# Mutating an antibody Fv against a DUF6894 domain-containing protein

The target is a DUF6894 domain-containing protein from Alphaproteobacteria.

Target sequence (residues cited without a prefix): MDRFYFDINDGERLTRDEVGNLCQSRKAMRDAAIKVLPDIARDELPDGDRRDFTVKVRDEGGHYLFQATLSLAAEWLDHQDE

Starting Fv (heavy chain H: and light chain L:, each numbered sequentially): VH: QVQLQESGPGLVKPSETLSLTCTVSGGRSLLIFGLSGWIRQPPGKGLEWIGSINYFENTNYNPSLKSRVTISVDTSKNQFSLKMNSMTAADTAVYYCARREQRSDEDDDDEFYGAIEYWGQGTLVTVSS VL: QSALTQPPSVSGAPGQRVAISCTGSSANIGDDNPVHWYQQLPRTAPKLLIYGKKPWDSGVPDRFSGSQSGTSASLVITGLQPEDEADYFCQSVVDGFLPVVFGTGTKVTVL

The predicted pose of the binder on its target:
Amino acid sequence: MDRFYFDINDGERLTRDEVGNLCQSRKAMRDAAIKVLPDIARDELPDGDRRDFTVKVRDEGGHYLFQATLSLAAEWLDHQDE
Amino acid sequence: QVQLQESGPGLVKPSETLSLTCTVSGGRSLLIFGLSGWIRQPPGKGLEWIGSINYFENTNYNPSLKSRVTISVDTSKNQFSLKMNSMTAADTAVYYCARREQRSDEDDDDEFYGAIEYWGQGTLVTVSS
Amino acid sequence: QSALTQPPSVSGAPGQRVAISCTGSSANIGDDNPVHWYQQLPRTAPKLLIYGKKPWDSGVPDRFSGSQSGTSASLVITGLQPEDEADYFCQSVVDGFLPVVFGTGTKVTVL
């Protein structure tokens, strides 16, 4: 098992992971990173029509290994705000 | 504002397992940013840290209790829980859930490191003979 | 000792200065590990009072201050009021992944 750090950007704030997580494999690390995105979106939406939630994963040496982004793009189709 | 509420039985028989749940409400991105934990206080005595857990299920336990304690999270319910096996009369105490939210880089303050920001009101657990 | 050492009690008359010591080791109270203070009013949960050397929020009266030097920390109340009668706990974290260490607690009595 290796320790990985999950830095999160919710589009307004960057929070660097100071604790980390022991992962059994690269797949477990990837799955943990992706799993956090729906939970952030649940807490932050429906605020904003354009939102990007990004997690970046680094090792103990600070090397980034994985990134995942969940994006919202919403628009009015009747163009009343044009 | 963050609010913590303990729930669980107030009475436990000797040798049985205590099970408590803390429900977190308010705050930003519940359970994702920060540490959640349990603290107890025997009547008329001091505070004893039991353990903590983060969103990724990394736990840290008081070494004197580690063999009989399990802390877990349920992010879908915004809850974290305590199980303590083999309860005895010495385990009679008020049990508090507690939480620290992690600050963003914009709000970085090294002096806040390890502070326990939020406390539940506590629940008395009595171990009857 | 697994806990930080505090005097069991201190007392003072209204308006007097009292100080509560908190003594640990270099592993839990050093230049890198801040010490925090909690006030516990009777039959209530503890509340964060001082984090490091700073008041928690604007609700903390100016008469409360924290200091730290070497392996010791101190909470000072510089104009003791009857409502300050409570138990006070210091707390530090052990190096690494945040094991929490509490002080033994100090009962403040207002005479």

All structures and binding changes described here are computed predictions, not laboratory measurements.

## Round 1

H:R28L + H:S29K makes no appreciable difference to predicted binding. In CDR-H1, H:Arg28 forms salt bridges with target Asp10 and Glu44, although it lies near the like-charged Arg13. Leucine keeps none of these contacts. H:Lys29 packs against Asp43 as the serine did and adds a bridge to Glu44, so relocating the positive charge may offset the loss. The starting design remains the current lead.

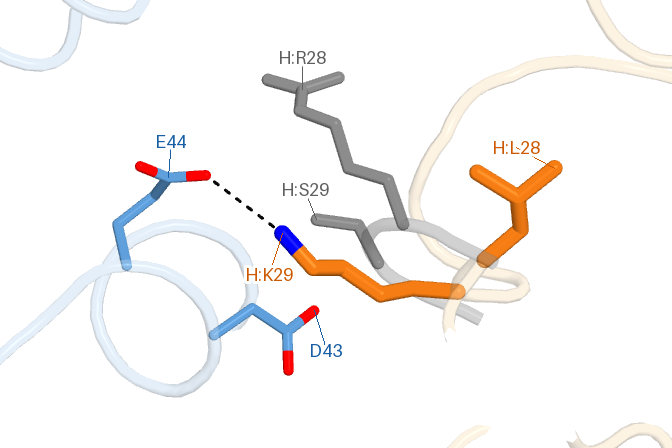
H:R28L + H:S29K near target Asp43 and Glu44, with the old binder overlaid on the new pose, old side chains in gray, new ones in orange and target residues in blue. Dashes in these pictures mark polar contacts in a single prediction; the text counts only contacts that most of the models share.

## Round 2

H:F33V + H:Y113L, compared with the current lead, produces roughly equivalent predicted binding. Valine at H:33 in CDR-H1 touches the same target residues as phenylalanine, Ile8 and Thr15, suggesting that this patch needs no aromatic ring. In CDR-H3, H:Tyr113 only grazes Glu18, so little is lost when leucine fails to reach it. Neither mutation is kept.

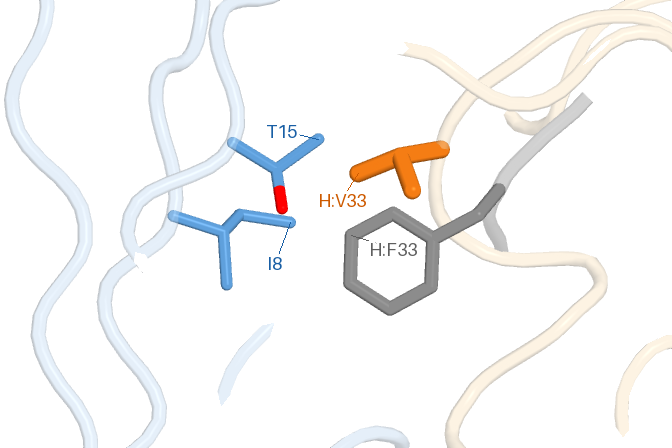
H:F33V beside target Ile8 and Thr15.

## Round 3

With H:F33L + H:N58E, the Fv is predicted to bind more strongly than the current lead. H:Leu33 retains target Ile8 and Thr15 and also reaches Asp17. In CDR-H2, H:Asn58 hydrogen-bonds to Asn21 and the Gly20 backbone; the longer, charged glutamate instead forms a salt bridge with Arg3 and a hydrogen bond to the Leu22 backbone. H:Asn54 now bonds to Asn21, and L:Phe97 gains contact with Glu18. The new charge pair is a plausible source of the gain, though it is not tested alone. Both mutations are carried forward.

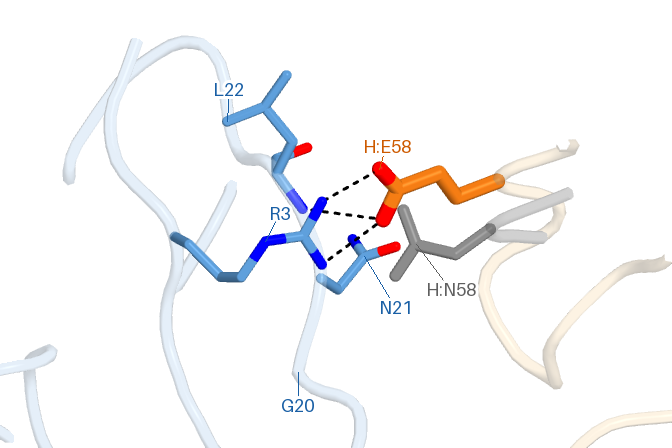
H:N58E among target Arg3, Gly20, Asn21 and Leu22.

## Round 4

In the mutant H:I32H + H:L35F, predicted binding is diminished. H:Ile32 rests against Val36, Asp39 and Ile40 on a target helix, whereas the more polar histidine merely brushes Asp43. H:Leu35 contacts Val19, which the bulkier phenylalanine does not. Both CDR-H1 mutations give up nonpolar packing, and either could explain the decline. The current lead stands.

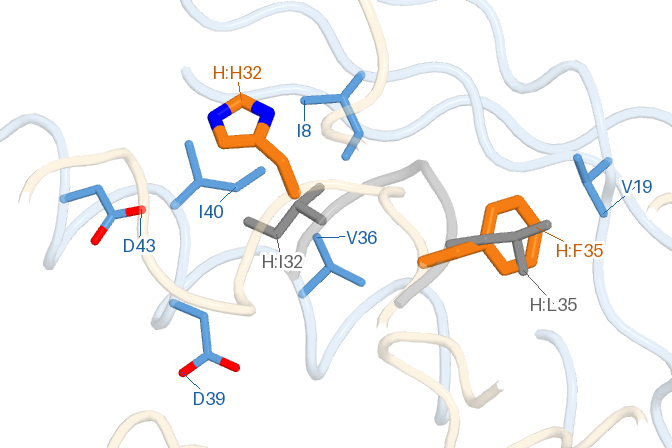
H:I32H + H:L35F with target Val19, Val36, Asp39, Ile40 and Asp43.

## Round 5

The consequence of H:F56I + L:F97R is a large loss of predicted binding. In the current lead, H:Phe56 of CDR-H2 lies against target Phe6, Asn21, Ala32 and Val36, bridging strand and helix, while L:Phe97 of CDR-L3 covers Glu18 and Val19. The mutant cannot be placed reliably on the target, so its contacts are unknown. Removing two rings from partly nonpolar surfaces is a likely cause, and the pair is discarded.

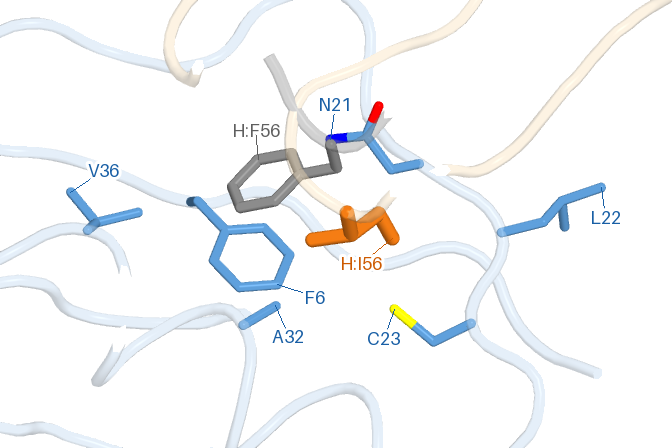
H:F56I with target Phe6, Asn21, Ala32 and Val36.

## Round 6

H:F56I + H:S104N, set against the current lead, gives far looser predicted binding. Again no trustworthy arrangement of the complex emerges. H:Ser104 in CDR-H3 normally lies against target Arg13, and enlarging it may contribute. Suspicion falls mainly on the mutation shared with round 5, since a branched isoleucine probably cannot cover the same surface as a flat ring. Neither change is adopted.

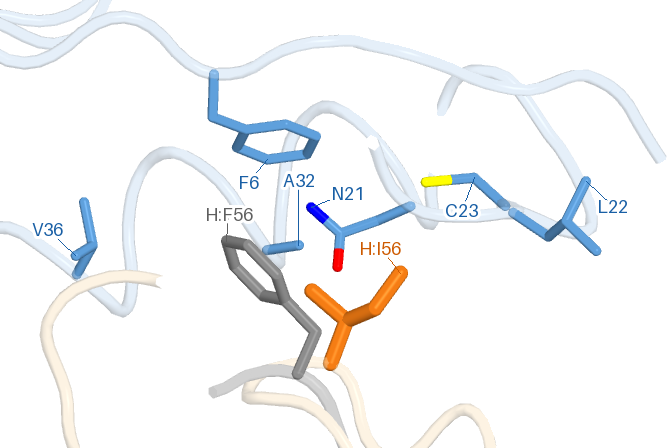
H:F56I shown against target Phe6, Asn21, Ala32 and Val36.

## Round 7

The Fv carrying H:L30S + L:L98R is expected to bind more strongly than the current lead. H:Leu30 in CDR-H1 scarcely reaches target Asp43, whereas serine sits against it and forms a hydrogen bond, a natural pairing of hydroxyl and carboxylate. Position L:98 in CDR-L3 has no persistent target contact as either residue, and L:Phe97 loses its contact with Glu18. The serine offers the more direct explanation, but an indirect effect of the arginine is possible. Both join the current lead.

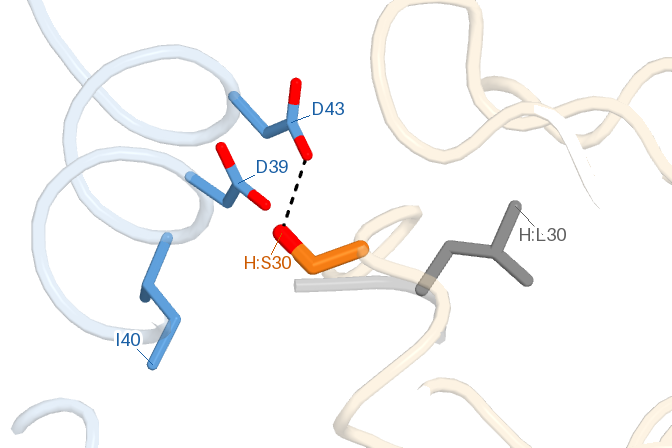
H:L30S near target Asp39, Ile40 and Asp43, with the old binder overlaid on the new pose.

## Round 8

For the mutant H:S30D + H:Y113V, modelled binding is reduced. Aspartate at H:30 loses the serine's hold on target Asp43, as might be expected of two negative charges. H:Val113 skims Glu18 much as tyrosine did. Elsewhere, H:Ile32 loses Val36 and H:Gln102 loses a hydrogen bond to the Glu18 backbone. The current lead is unchanged.

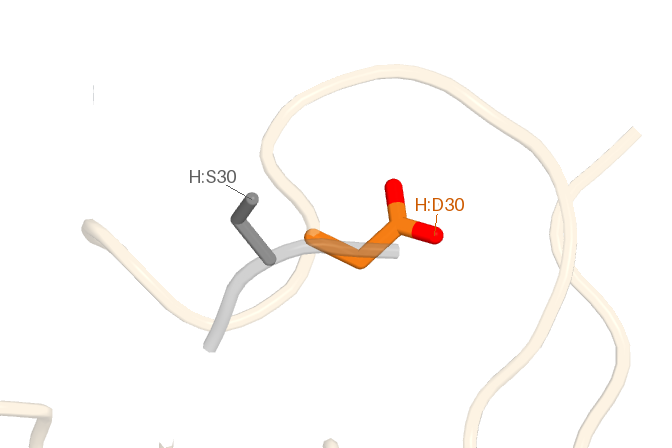
H:S30D, with the old binder overlaid on the new pose and no target residue close enough to draw.

## Round 9

H:Q102W + L:P55K brings a gain in predicted binding. In CDR-H3, H:Gln102 hydrogen-bonds to the target backbone at Arg16 and Glu18. Tryptophan gives up those bonds but spreads across Arg16, Asp17, Glu18 and Val19, while H:Arg103 takes over the backbone pairing with Arg16. H:Ile32 loses contact with Ile8 and Val36. Position L:55 in CDR-L2 makes no lasting contact before or after, so broader coverage of the target loop by the indole is the likelier cause. Both mutations are retained.

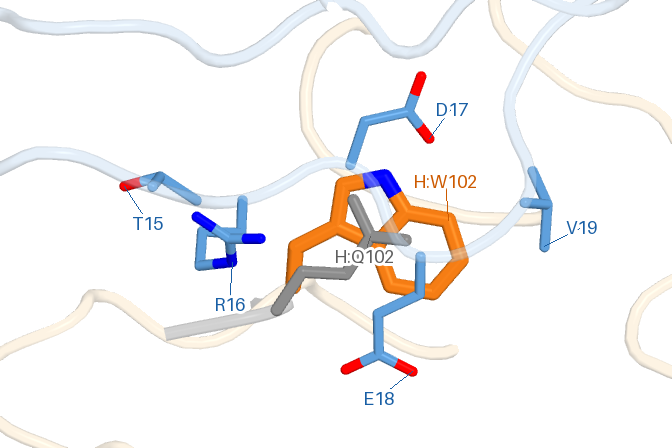
H:Q102W along the target loop from Thr15 to Val19.

## Round 10

H:L33F + H:R100N, relative to the current lead, yields about the same predicted binding. The restored H:Phe33 contacts target Ile8 and Thr15 just as leucine does. In CDR-H3, H:Asn100 cannot maintain the arginine's salt bridge to Glu18, and both H:Trp102 and H:Arg103 lose contacts with Arg16. New packing of H:Arg28 against Arg13 and H:Ile32 against Val36 may compensate. The pair is not kept.

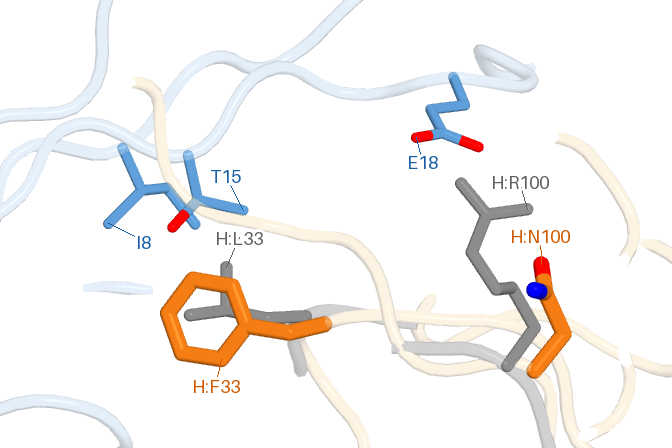
H:L33F + H:R100N with target Ile8, Thr15 and Glu18.

## Round 11

With H:F56Y + L:G96D, the Fv is predicted to bind about as strongly as the current lead. H:Tyr56 preserves packing against target Phe6, Asn21 and Ala32, though not Val36. L:Asp96 in CDR-L3 only skirts Glu18 and Val19, little more than glycine did. The contrast with rounds 5 and 6 supports a preference for an aromatic ring at H:56. The current lead stays.

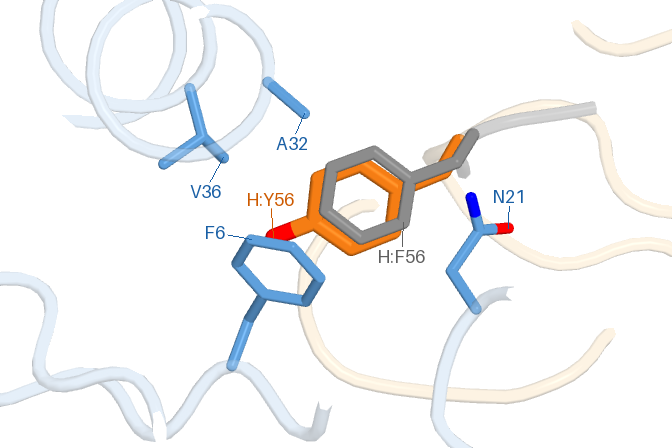
H:F56Y among target Phe6, Asn21, Ala32 and Val36.

## Round 12

In the mutant H:I32K + H:S104Q, predicted binding is sharply diminished. H:Lys32 abandons target Asp39 and Ile40 for a salt bridge with Asp43, which brings it near the positive Arg42. H:Ser30 loses its bond to Asp43, and H:Leu33 and H:Glu58 lose packing contacts. H:Gln104 adds a hydrogen bond to Arg13, but the new polar contacts apparently cannot replace those disrupted. Both mutations are dropped.

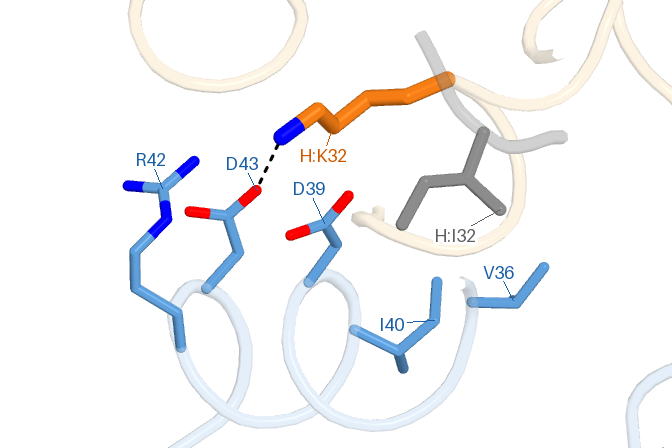
H:I32K near target Asp39, Ile40, Arg42 and Asp43.

## Round 13

The computed effect of H:S30K + H:R103N on binding is a large loss. Despite its complementary charge, H:Lys30 makes no stable contact with target Asp43, perhaps because it is too long. H:Asn103 loses the backbone hydrogen bond to Arg16, and H:Trp102 and H:Asp105 also stop packing against that residue. Two separate parts of the interface suffer, so the cause cannot be assigned to one. The current lead is retained.

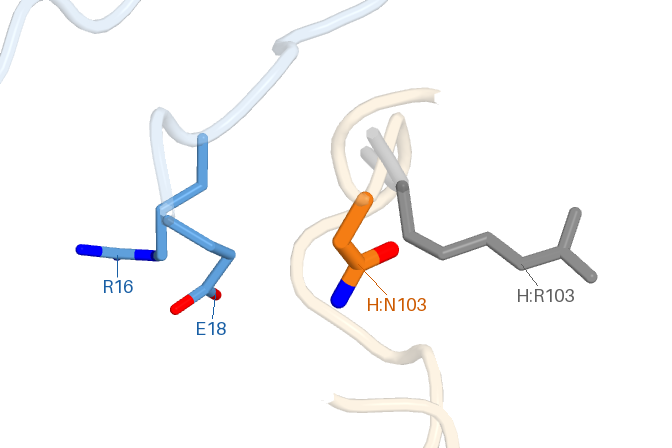
H:R103N near target Arg16 and Glu18.

## Round 14

H:W102V + H:S104G, compared with the current lead, produces much weaker predicted binding. H:Val102 contacts target Thr15 and Arg16 but leaves the stretch from Asp17 to Val19 uncovered. H:Gly104 no longer packs against Arg13 and may make CDR-H3 more flexible. Contacts also shift in CDR-H1, where H:Ser30 loses its bond to Asp43. The result fits a benefit from bulk at H:102 without isolating it. Neither mutation is carried forward.

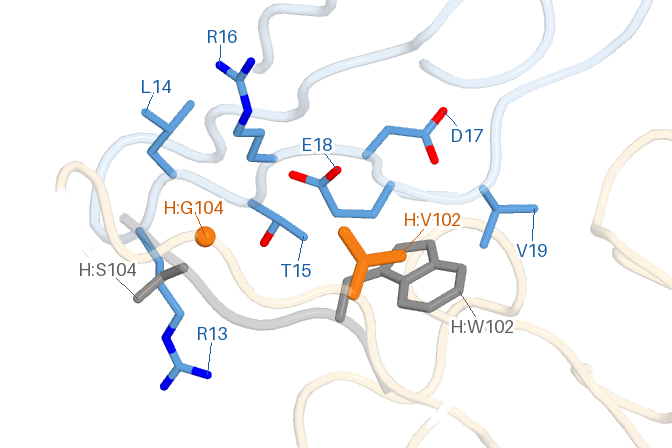
H:W102V + H:S104G along target residues Arg13 to Val19.

## Round 15

The Fv carrying H:S30N + H:E106L is predicted to bind far more weakly than the current lead. Asparagine can donate hydrogen bonds, yet H:Asn30 does not hold target Asp43, suggesting that serine's size and geometry matter. Position H:106 has no regular target contact in either form. However, nearby H:Arg103 and H:Asp105 lose their backbone bonds to Arg16 and Leu14, possibly through a change in CDR-H3 shape, and H:Leu35 loses Val19. The pair is set aside.

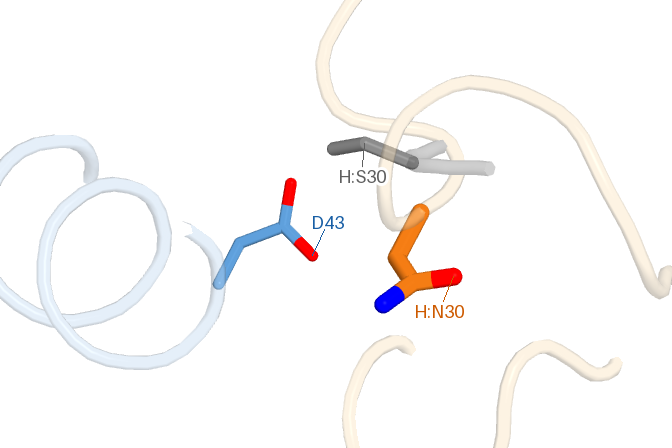
H:S30N near target Asp43.

## Round 16

For the mutant H:I32L + H:R103M, predicted binding is lowered. Leucine is as hydrophobic as isoleucine, but H:Leu32 loses target Asp39 and Ile40, which points to a requirement for shape. H:Met103 preserves the backbone bond to Arg16, although H:Trp102 trades its contact with Arg16 for one with Thr15. Removing the positive charge at H:103 may also contribute. The current lead remains.

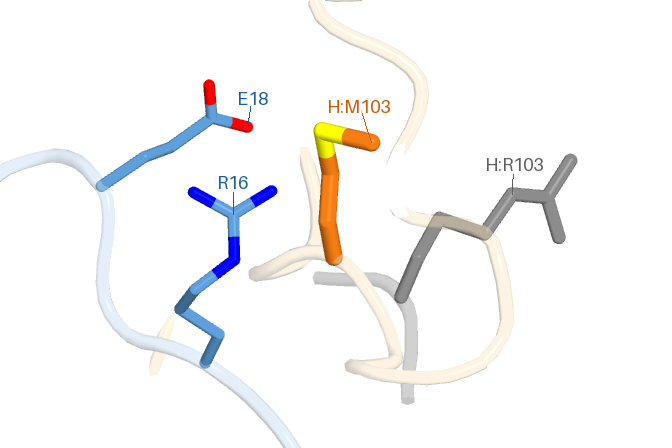
H:R103M near target Arg16 and Glu18.

## The final design and what the target favors

The best design is the one from round 9, carrying H:L30S + H:F33L + H:N58E + H:Q102W + L:P55K + L:L98R. Its interface is modelled with confidence, and it is predicted to bind far better than the starting Fv.

Final sequence: VH: QVQLQESGPGLVKPSETLSLTCTVSGGRSSLILGLSGWIRQPPGKGLEWIGSINYFEETNYNPSLKSRVTISVDTSKNQFSLKMNSMTAADTAVYYCARREWRSDEDDDDEFYGAIEYWGQGTLVTVSS VL: QSALTQPPSVSGAPGQRVAISCTGSSANIGDDNPVHWYQQLPRTAPKLLIYGKKKWDSGVPDRFSGSQSGTSASLVITGLQPEDEADYFCQSVVDGFRPVVFGTGTKVTVL

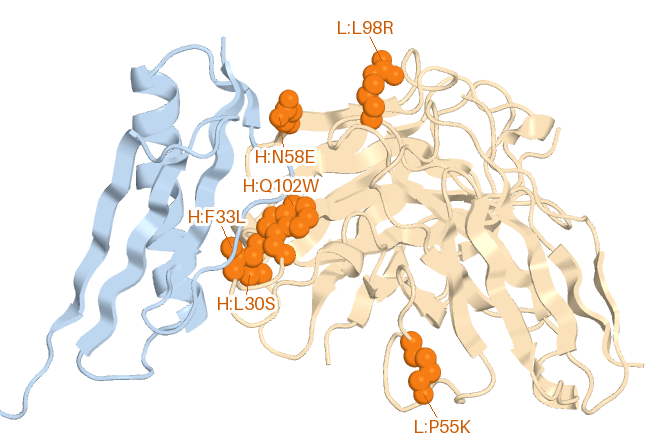
The whole final complex, with the target in pale blue, the binder in pale orange and side chains that differ from the start as orange spheres.

Because every mutation is tested in a pair, preferences at single positions are inferences. The heavy chain carries nearly all of the interface. The predictions favor an aromatic ring at H:56, against target Phe6 and Ala32, and a tryptophan at H:102, across Arg16 to Val19. They favor isoleucine at H:32 on the target helix, while H:33 accepts valine, leucine or phenylalanine. H:Leu35 and L:Phe97 complete the packing around Val19.

Among polar contacts, the predictions favor a small hydroxyl at H:30 for Asp43, glutamate at H:58 for Arg3, and a CDR-H3 shape that pairs its backbone with Leu14 and Arg16. The salt bridges from H:Arg28 and H:Arg100 appear more replaceable.

The changes to avoid, on these predictions, are removing the ring at H:56, shrinking H:102, and placing larger or charged residues at H:30. Replacements of H:Ile32, H:Arg103 and H:Ser104 also consistently accompany weaker predicted binding. A new salt bridge is unlikely to help if it displaces well-fitted packing.